Walking a Minibinder Across a Rubrerythrin Surface

Target, rubrerythrin from an unclassified Paenibacillus (possibly one domain of it): MYQAPSYWRSLYYMRVDFVPIWSTGFAKAVQLIKEAVQGERNDELFYNELINLAPSQEQAAIIESIRNDERAHNKMFREMYRALTGQEVTGVSS
Starting binder, a minibinder of 74 residues: SRSRRRRRREIFYYALQFAFSRGDLEAARLFLSSLFRSIDDPEEAEEVVREALEETDPSPSVREFVERFLARRA

Structure prediction before any mutation:
């Protein structure tokens, strides 16, 4: 069964700007967002430990600000994931 | 950190491509707003937008929407 050239030719020749980006680029964005959300969660846990170990309240506040930025990025990427997929990111808490 | 920053740029590039190609202005507004909040250097953020515009070459209405968004930030 000859599938790939027919699929590609049909999409490509009709509308290059209408190529279903959800095939390759969309899946890539979704994958990268899930990885970013997990990485930001891991960073958040690390920063929470640093906050507890900070030698002063002033240093703890600086680290807390960095952690809060990571939380904001996590929320932002979850919103983008919903916009792309209509679903929530699973397996990662915010 | 450095790899996460590169990854964020990549996410926005592909997300913008998707929104631009579909003509999904609601998604485009979300992704554009998120991009400029996430990337410290506005010139770097605009470069990502320009690359996504060039790759998708979207409809005039999508292009006009994006240009107006960029102009409000200048």
């Amino acid at each position: 069964m000859y599938q790939a050239p027919s699929y590609w030719r049909s999409l490509y020749y009709m509308r290059v700007d209408f190529v279903p980006i959800w095939s390759t680029g969309f899946a890539k964005a979704v994958q990268l967002i899930k990885e970013a959300v997990q990485g930001e969660r891991n960073d958040e846990l690390f920063y929470n430990e640093l906050i507890n170990l900070a030698p002063s309240q002033e240093q703890a506040a600086i680290i807390e600000s960095i952690r809060n930025d990571e939380r904001a990025h996590n929320k932002m990427f979850r919103e983008m994931y919903r916009a792309l997929t209509g679903q929530e990111v699973t397996g990662v808490s915010s | 950190s450095r790899s996460r920053r590169r990854r964020r740029r990549e996410i926005f590039y592909y997300a913008l491509q998707f929104a631009f190609s579909r003509g999904d202005l609601e998604a485009a507004r979300l992704f554009l707003s998120s991009l400029f909040r996430s990337i410290d250097d506005p010139e770097e953020a605009e470069e990502v937008v320009r690359e996504a515009l060039e790759e998708t070459d979207p409809s005039p209405s999508v292009r006009e929407f994006v240009e107006r968004f960029l102009a409000r930030r200048a």

Rubrerythrins are iron-containing proteins linked to defense against oxidative stress. The site here is mostly helical. Its greasy part includes the target's Phe26, Leu32, Ile33, Met76, Phe77, Met80, Ala83 and Leu84, and acidic residues such as Glu40, Asp43 and Glu70 sit among them. The binder meets this surface with its first two helices. In helix 1, Arg4 pairs with the target's Asp43, while Ile11, Phe12, Tyr14 and Phe18 cover greasy ground. In helix 2, Phe31 lies against Met80, Ala83 and Leu84, and Ser34 and Ser38 touch Met76.

No laboratory measurement supports anything below: the structures and the binding outcomes are all computed predictions. Each mutant is compared with the incumbent, the best design so far, which at first is the starting binder.

1. The first mutant carries Leu30Phe and Arg37Glu, both in helix 2. It is predicted to be a worse binder than the incumbent, which stays. Leu30 lightly touches the target's Glu79, Met80 and Ala83, and Phe30 presses more firmly on the same three. Arg37 grazes Met76, and Glu37 loses that contact. The larger greasy contact therefore doesn't rescue the mutant. One possible reason is that Glu37 places a negative charge near an acidic surface.

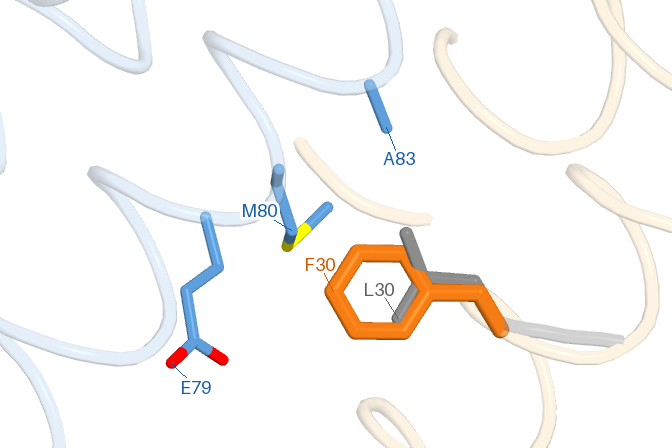
Leu30Phe beside the target's Glu79, Met80 and Ala83, with the old side chain in gray, the new one in orange and the target's residues in blue. Each close-up shows one of several predicted models, with close polar atoms joined by dashes; the text follows the consensus of the predictions, so the two can differ.

2. The next mutant combines Arg4Ile in helix 1 with Phe31Tyr in helix 2. The predicted effect is strongly unfavorable for binding, and the incumbent stays. Arg4 forms a salt bridge with the target's Asp43 and a hydrogen bond to the backbone of Gly39, while Phe31 rests on Met80, Ala83 and Leu84. The model can't place either new side chain reliably. Isoleucine has no charge to offer Asp43, which probably hurts, but the two changes can't be separated.

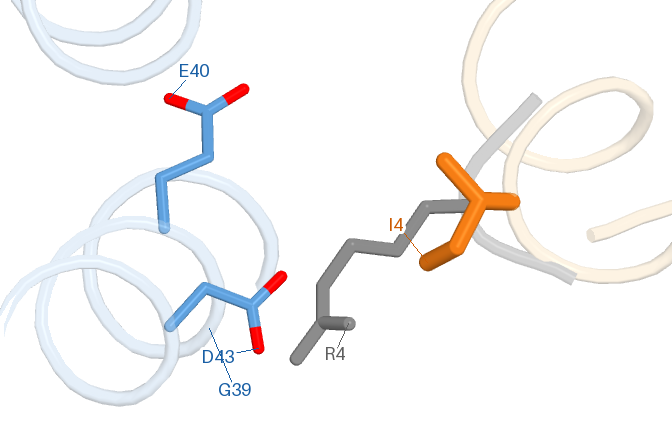
Arg4Ile near the target's Gly39, Glu40 and Asp43.

3. This mutant has Arg4Gln in helix 1 and Leu30Arg in helix 2. Relative to the incumbent, predicted binding deteriorates, so nothing is carried forward. The old Arg4 pairs with the target's Asp43, and the old Leu30 lightly touches Glu79, Met80 and Ala83. Where the replacements settle is uncertain. Glutamine is polar but uncharged, so losing the salt bridge is a plausible part of the cost. Arg30 may contribute too.

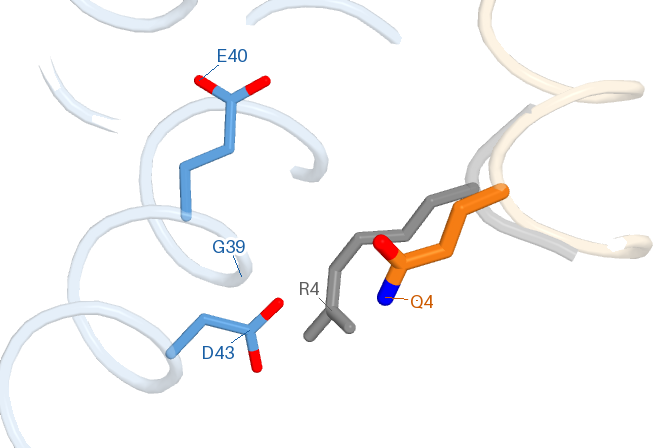
Arg4Gln near the target's Gly39, Glu40 and Asp43.

4. Three changes come together here: Ile11Leu and Phe12Met in helix 1, and Ser34Thr in helix 2. The mutant is predicted to be a far worse binder than the incumbent, which remains. Ile11 covers the target's Leu32, Ile33 and Phe77, Phe12 covers Met76 and Met80, and Ser34 touches Met76. All three replacements are modest in size and character, yet none gets a dependable position in the model. Methionine lacks the aromatic ring of Phe12, which may matter, but the contacts don't settle the question.

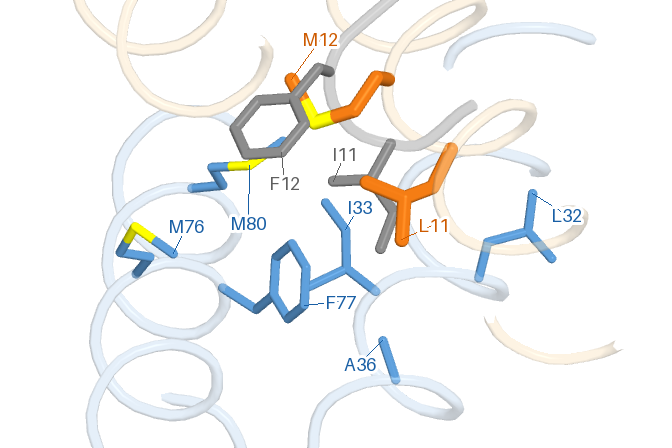
Ile11Leu and Phe12Met near the target's Leu32, Ile33, Ala36, Met76, Phe77 and Met80.

5. Helix 1 takes all three changes in this mutant: Ile11Asn, Phe12Trp and Tyr14Trp. The predicted effect is strongly unfavorable for binding, and the incumbent is kept. Ile11 and Phe12 hold the greasy contacts just described, and Tyr14 lies against the target's Gly25, Lys28 and Ala29. The new contacts can't be read with confidence. Two bulkier tryptophans may crowd the surface, though no single change can be blamed.

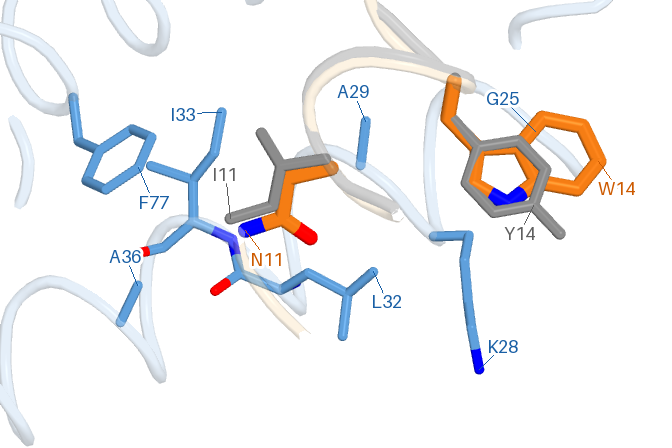
Tyr14Trp and Ile11Asn near the target's Gly25, Lys28, Ala29, Leu32, Ile33, Ala36 and Phe77.

6. This mutant carries Glu10Arg and Ile11Gly in helix 1, with Asp57His in a loop. Predicted binding deteriorates sharply relative to the incumbent, which stays in place. Glu10 touches the target's Leu32, Ile11 covers Leu32, Ile33 and Phe77, and Asp57 has no lasting contact. The model gives no trustworthy view of the replacements. Glycine has no side chain with which to cover the greasy patch, a likely contributor, but reversing the charge at position 10 can't be ruled out.

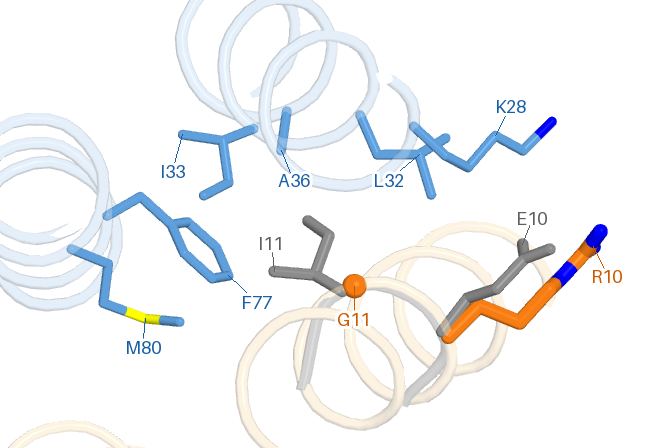
Ile11Gly and Glu10Arg near the target's Lys28, Leu32, Ile33, Ala36, Phe77 and Met80.

7. Arg8Tyr and Phe12Val, both in helix 1, make up this mutant. It is predicted to be a far worse binder than the incumbent, which is retained. Arg8 lies along the target's Phe77, and Phe12 covers Met76 and Met80. The new side chains can't be located securely. Valine is much smaller than phenylalanine and probably leaves part of the methionine surface uncovered, although Tyr8 may share the blame.

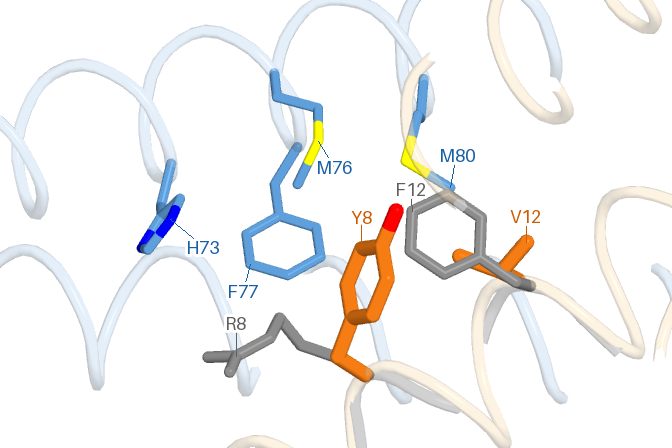
Arg8Tyr and Phe12Val near the target's His73, Met76, Phe77 and Met80.

8. The same two positions change again, now as Arg8Gln and Phe12His. The predicted effect is strongly unfavorable for binding, so the incumbent remains the starting binder. The contacts at stake are again Arg8 with the target's Phe77, and Phe12 with Met76 and Met80. The modelled positions of Gln8 and His12 aren't reliable. Histidine keeps an aromatic ring but is more polar than phenylalanine, which may suit the methionines less well. The pairing leaves this unproven.

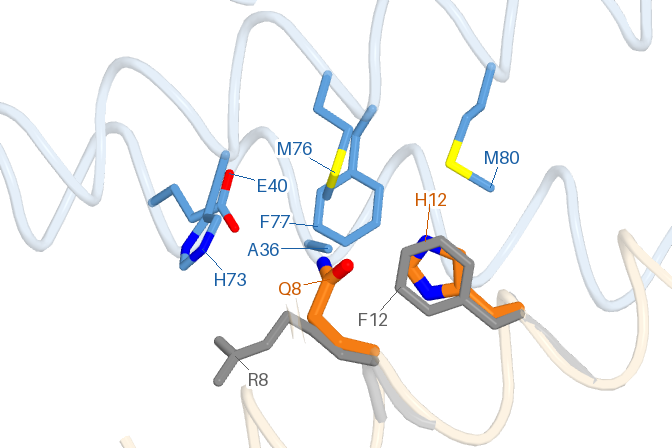
Phe12His and Arg8Gln near the target's Ala36, Glu40, His73, Met76, Phe77 and Met80.

9. Both changes in this mutant are in helix 2: Ala27Leu and Ser38Ile. Relative to the incumbent, predicted binding improves greatly, and both changes are carried forward. Ala27 has no lasting target contact, whereas Leu27 reaches the target's Ala83. Ser38 touches only Met76, whereas Ile38 covers His73, Met76 and Phe77. Nearby, Arg8 gains a hydrogen bond to His73, while Phe12 loses Met76 and Phe31 loses Ala83. Swapping a small polar side chain for a greasy one at position 38 probably helps, but Leu27 arrives with it.

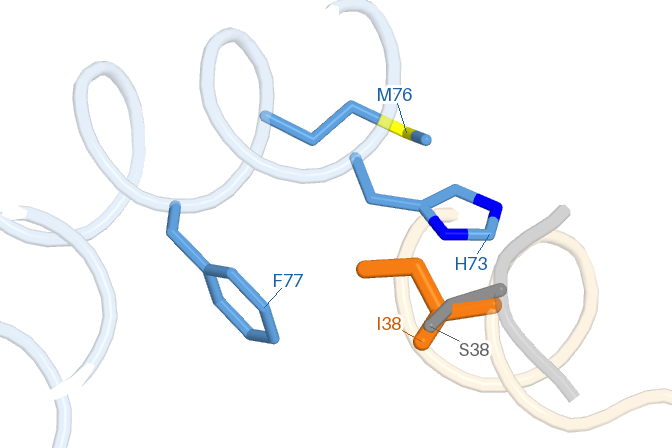
Ser38Ile near the target's His73, Met76 and Phe77.

10. Glu10Gln in helix 1 and Phe31Tyr in helix 2 are tried on the new incumbent. The mutant is predicted to be a far worse binder, and the incumbent stays. Glu10 touches the target's Leu32, and Phe31 covers Met80 and Leu84. Neither replacement has a well-defined place in the model. Tyrosine adds a polar hydroxyl to a greasy contact, a possible cost that also fits the earlier mutant with Tyr31. Both times, however, another change is present.

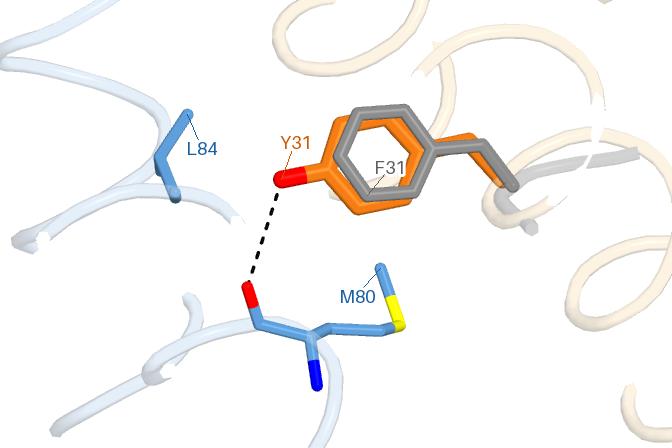
Phe31Tyr near the target's Met80 and Leu84.

11. This mutant pairs Phe18Thr in helix 1 with Ser34Asn in helix 2. The predicted effect is favorable for binding, and both changes join the incumbent. Phe18 touches the target's Thr24, Phe26 and Leu84, and its backbone hydrogen-bonds with that of Thr24. Thr18 keeps Phe26 and Leu84, and its side chain hydrogen-bonds to the backbone of Phe26. Ser34 only grazes Met80, while Asn34 meets both Met76 and Met80, perhaps because it is longer. The binder also shifts on the target, and Tyr14 gains Leu32, so the credit stays shared.

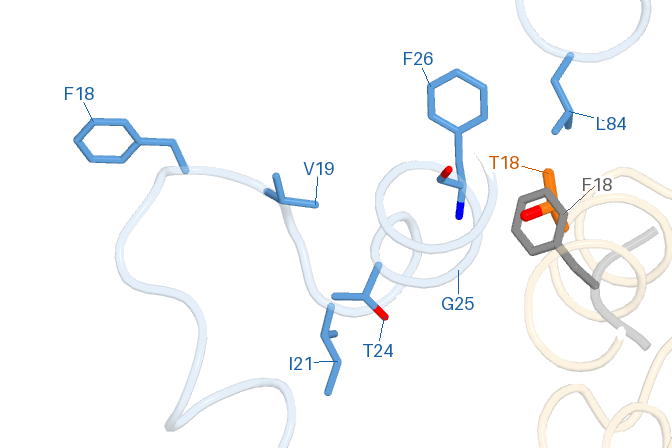
Phe18Thr near the target's Phe18, Val19, Ile21, Thr24, Gly25, Phe26 and Leu84.

12. Arg6Lys in helix 1 and Leu27Glu in helix 2 come next. Relative to the incumbent, predicted binding persists about unchanged, and neither change is adopted. Position 6 has no lasting target contact before or after. Glu27 still touches the target's Ala83, as Leu27 does. Elsewhere, Arg22 gains contact with Phe26 and a hydrogen bond to the backbone of Leu84, and Phe31 regains Ala83. It seems that position 27 doesn't strictly need a greasy side chain.

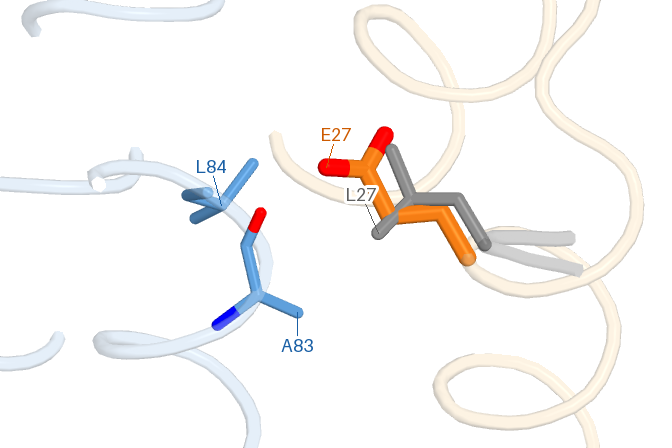
Leu27Glu near the target's Ala83 and Leu84.

13. Three changes are spread over three helices: Arg8Asn in helix 1, Arg37Lys in helix 2 and Glu54Arg in helix 3. The mutant is predicted to be neither a clearly better nor a clearly worse binder than the incumbent, which stays. Arg8 has a salt bridge with the target's Glu70 and a hydrogen bond to His73, but Asn8 only brushes Phe77. Lys37 keeps the contact with Met76, and position 54 touches nothing lasting. The contacts don't explain why losing the Arg8 interactions costs so little.

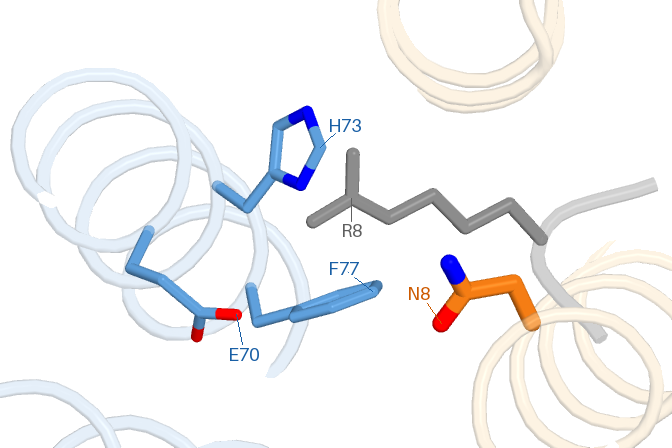
Arg8Asn near the target's Glu70, His73 and Phe77.

14. Ile38Phe in helix 2 is paired with Glu54Ile in helix 3. The predicted effect is unfavorable for binding, and the incumbent keeps Ile38. Ile38 covers the target's His73, Met76 and Phe77, while Phe38 holds only the first two. Phe12 also loses its contact with Phe77, although Arg22 gains Phe26. The larger aromatic ring may fit this spot less well. Position 54 makes no lasting contact in either form, but its change can't be excluded as a factor.

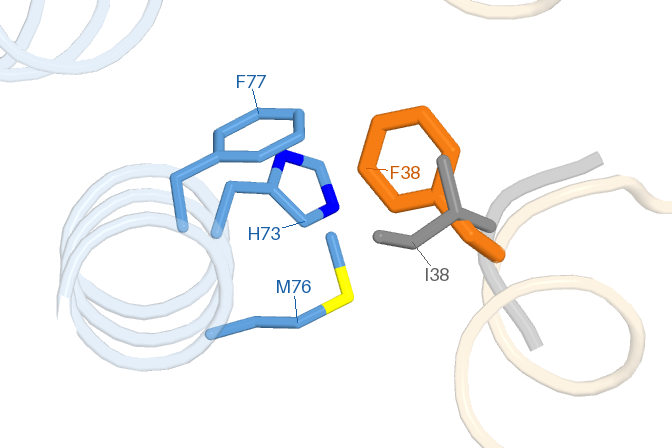
Ile38Phe near the target's His73, Met76 and Phe77.

15. Tyr14Ile in helix 1 is joined by Leu30Asn and Ile38Tyr in helix 2. Relative to the incumbent, predicted binding deteriorates sharply, so all three are dropped. Tyr14 touches the target's Gly25, Lys28, Ala29 and Leu32, Leu30 touches Met80, and Ile38 covers His73, Met76 and Phe77. The model leaves the new contacts unresolved. Asparagine is a polar replacement for greasy Leu30 and may be part of the problem, but three contact positions change at once.

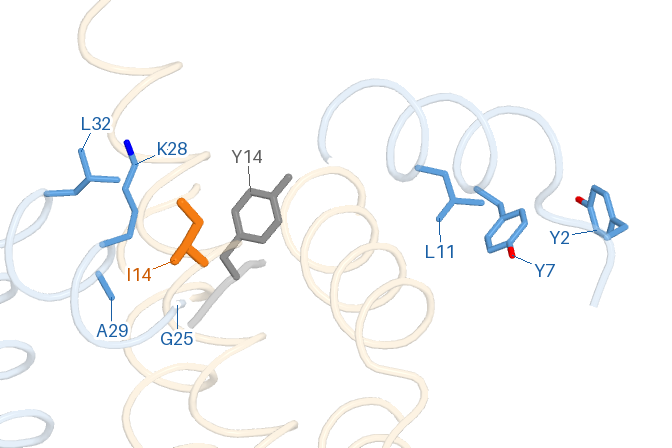
Tyr14Ile near the target's Tyr2, Tyr7, Leu11, Gly25, Lys28, Ala29 and Leu32.

16. All three changes here are in helix 1: Arg4Lys, Ile11Thr and Ser21Glu. The mutant is predicted to be a better binder than the incumbent, and all three are carried forward. Arg4 pairs with the target's Asp43 and Glu70, and Lys4 pairs with those two and Glu40. Thr11 keeps Leu32 and Ile33 but gives up Phe77. Glu21 lightly touches Ser23, where Ser21 has no lasting contact. The binder shifts, and Arg22 gains Phe26. Keeping a positive charge at position 4 plausibly helps, though the gain belongs to the set.

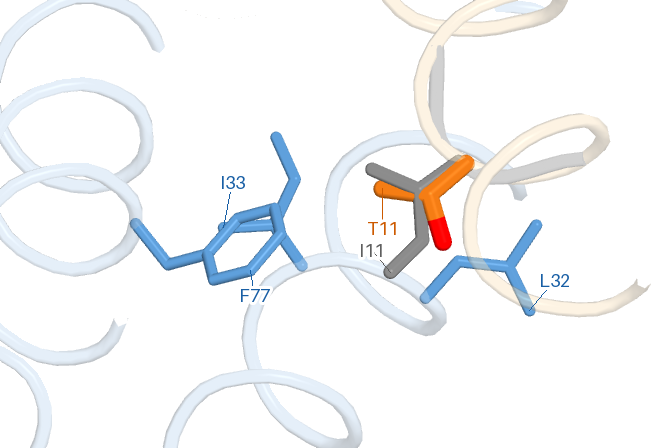
Ile11Thr near the target's Leu32, Ile33 and Phe77.

17. Helix 1 changes at three places: Tyr14Arg, Phe20Asp and Arg22Val. The predicted effect is strongly unfavorable for binding, and the incumbent stays. Tyr14 lies on the target's Lys28, Ala29 and Leu32, Arg22 lies on Phe26, and Phe20 has no lasting target contact. The replacements can't be placed dependably. Arg14 would bring a positive charge close to the target's Lys28, a possible source of repulsion, but the other two changes may matter as much.

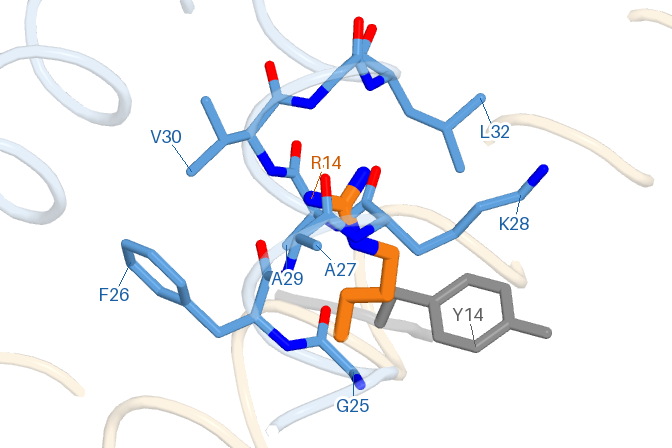
Tyr14Arg near the target's Gly25, Phe26, Ala27, Lys28, Ala29, Val30, Gln31 and Leu32.

18. Arg22Trp in helix 1 is combined with Pro60Tyr in helix 4. Relative to the incumbent, predicted binding persists about unchanged, and neither change is kept. Arg22 touches the target's Phe26, while Trp22 touches Phe26 and adds Leu84. Position 60 has no lasting contact in either form. A large aromatic ring is evidently tolerated at position 22 in the model, but the extra contact brings no visible gain.

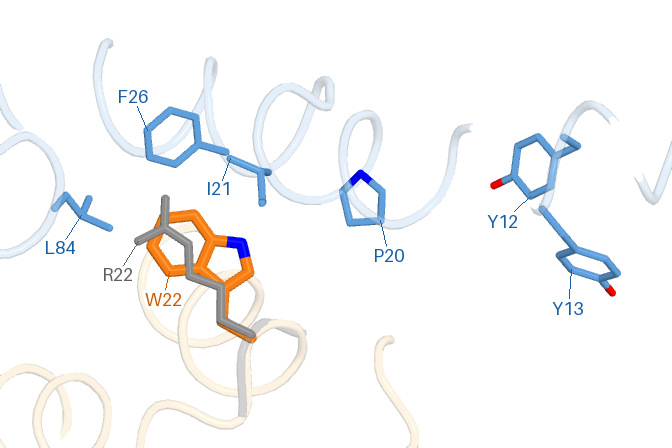
Arg22Trp near the target's Tyr12, Tyr13, Pro20, Ile21, Phe26 and Leu84.

19. Glu21Leu in helix 1 and Leu27Glu in helix 2 form this mutant. It is predicted to be neither a clearly better nor a clearly worse binder than the incumbent, which stays. Leu21 loses the light touch on the target's Ser23, and Glu27 only grazes Ala83 and Leu84. The binder shifts, and two hydrogen bonds appear, from Arg22 to the backbone of Leu84 and from Asn34 to the backbone of Met76. These may offset the weaker contacts. This is also the second time that Glu27 leaves the prediction level.

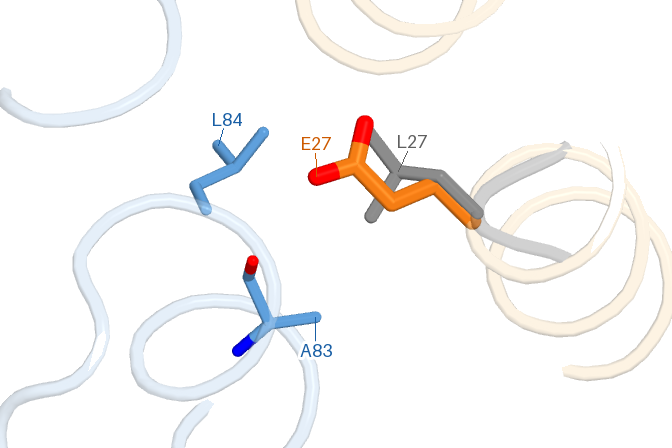
Leu27Glu near the target's Ala83 and Leu84.

The last incumbent, from mutant 16, is the best design overall: SRSKRRRRRETFYYALQTAFERGDLELARLFLSNLFRIIDDPEEAEEVVREALEETDPSPSVREFVERFLARRA

It carries Arg4Lys, Ile11Thr, Phe18Thr, Ser21Glu, Ala27Leu, Ser34Asn and Ser38Ile, and is predicted to bind far better than the starting binder.

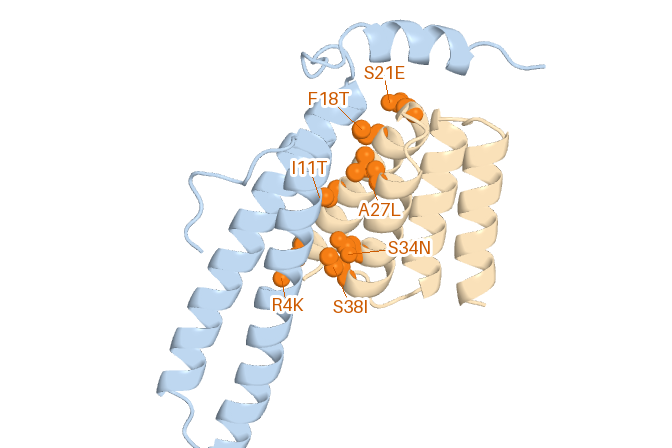
The whole final complex, with the target in pale blue, the binder in pale orange and the side chains that differ from the start as orange spheres.

What does this target want from a binder? The predictions favor a positive charge at position 4, facing the target's Glu40, Asp43 and Glu70. Arginine and lysine both appear in good designs, while isoleucine and glutamine appear only in losing pairs.

Next comes a greasy stripe. Phe12 is best left alone: methionine, tryptophan, valine and histidine all appear in far worse mutants, though never as the only change. Phe31 looks similar, since tyrosine accompanies a large loss both times. Leu30 also seems worth keeping, as phenylalanine, arginine and asparagine all sit in losing sets. At position 38, isoleucine suits His73, Met76 and Phe77 better than the bulkier phenylalanine or tyrosine appears to, again with partner changes present.

Tyr14 should stay, because tryptophan, isoleucine and arginine all come with large losses. Glu10 also deserves caution, with both its replacements in far worse mutants. At position 37, lysine is tolerated, while glutamate appears in a losing pair.

Other places are more forgiving. Threonine works at positions 11 and 18 within winning sets, and so does asparagine at position 34. Position 27 accepts leucine or glutamate, position 22 accepts arginine or tryptophan, and position 8 accepts asparagine in the one mutant that leaves Phe12 intact. What to avoid, then, is removing the charge at position 4, or trimming, enlarging or adding polarity to the central greasy side chains. Because every mutant carries at least two changes, these remain leads to test one at a time.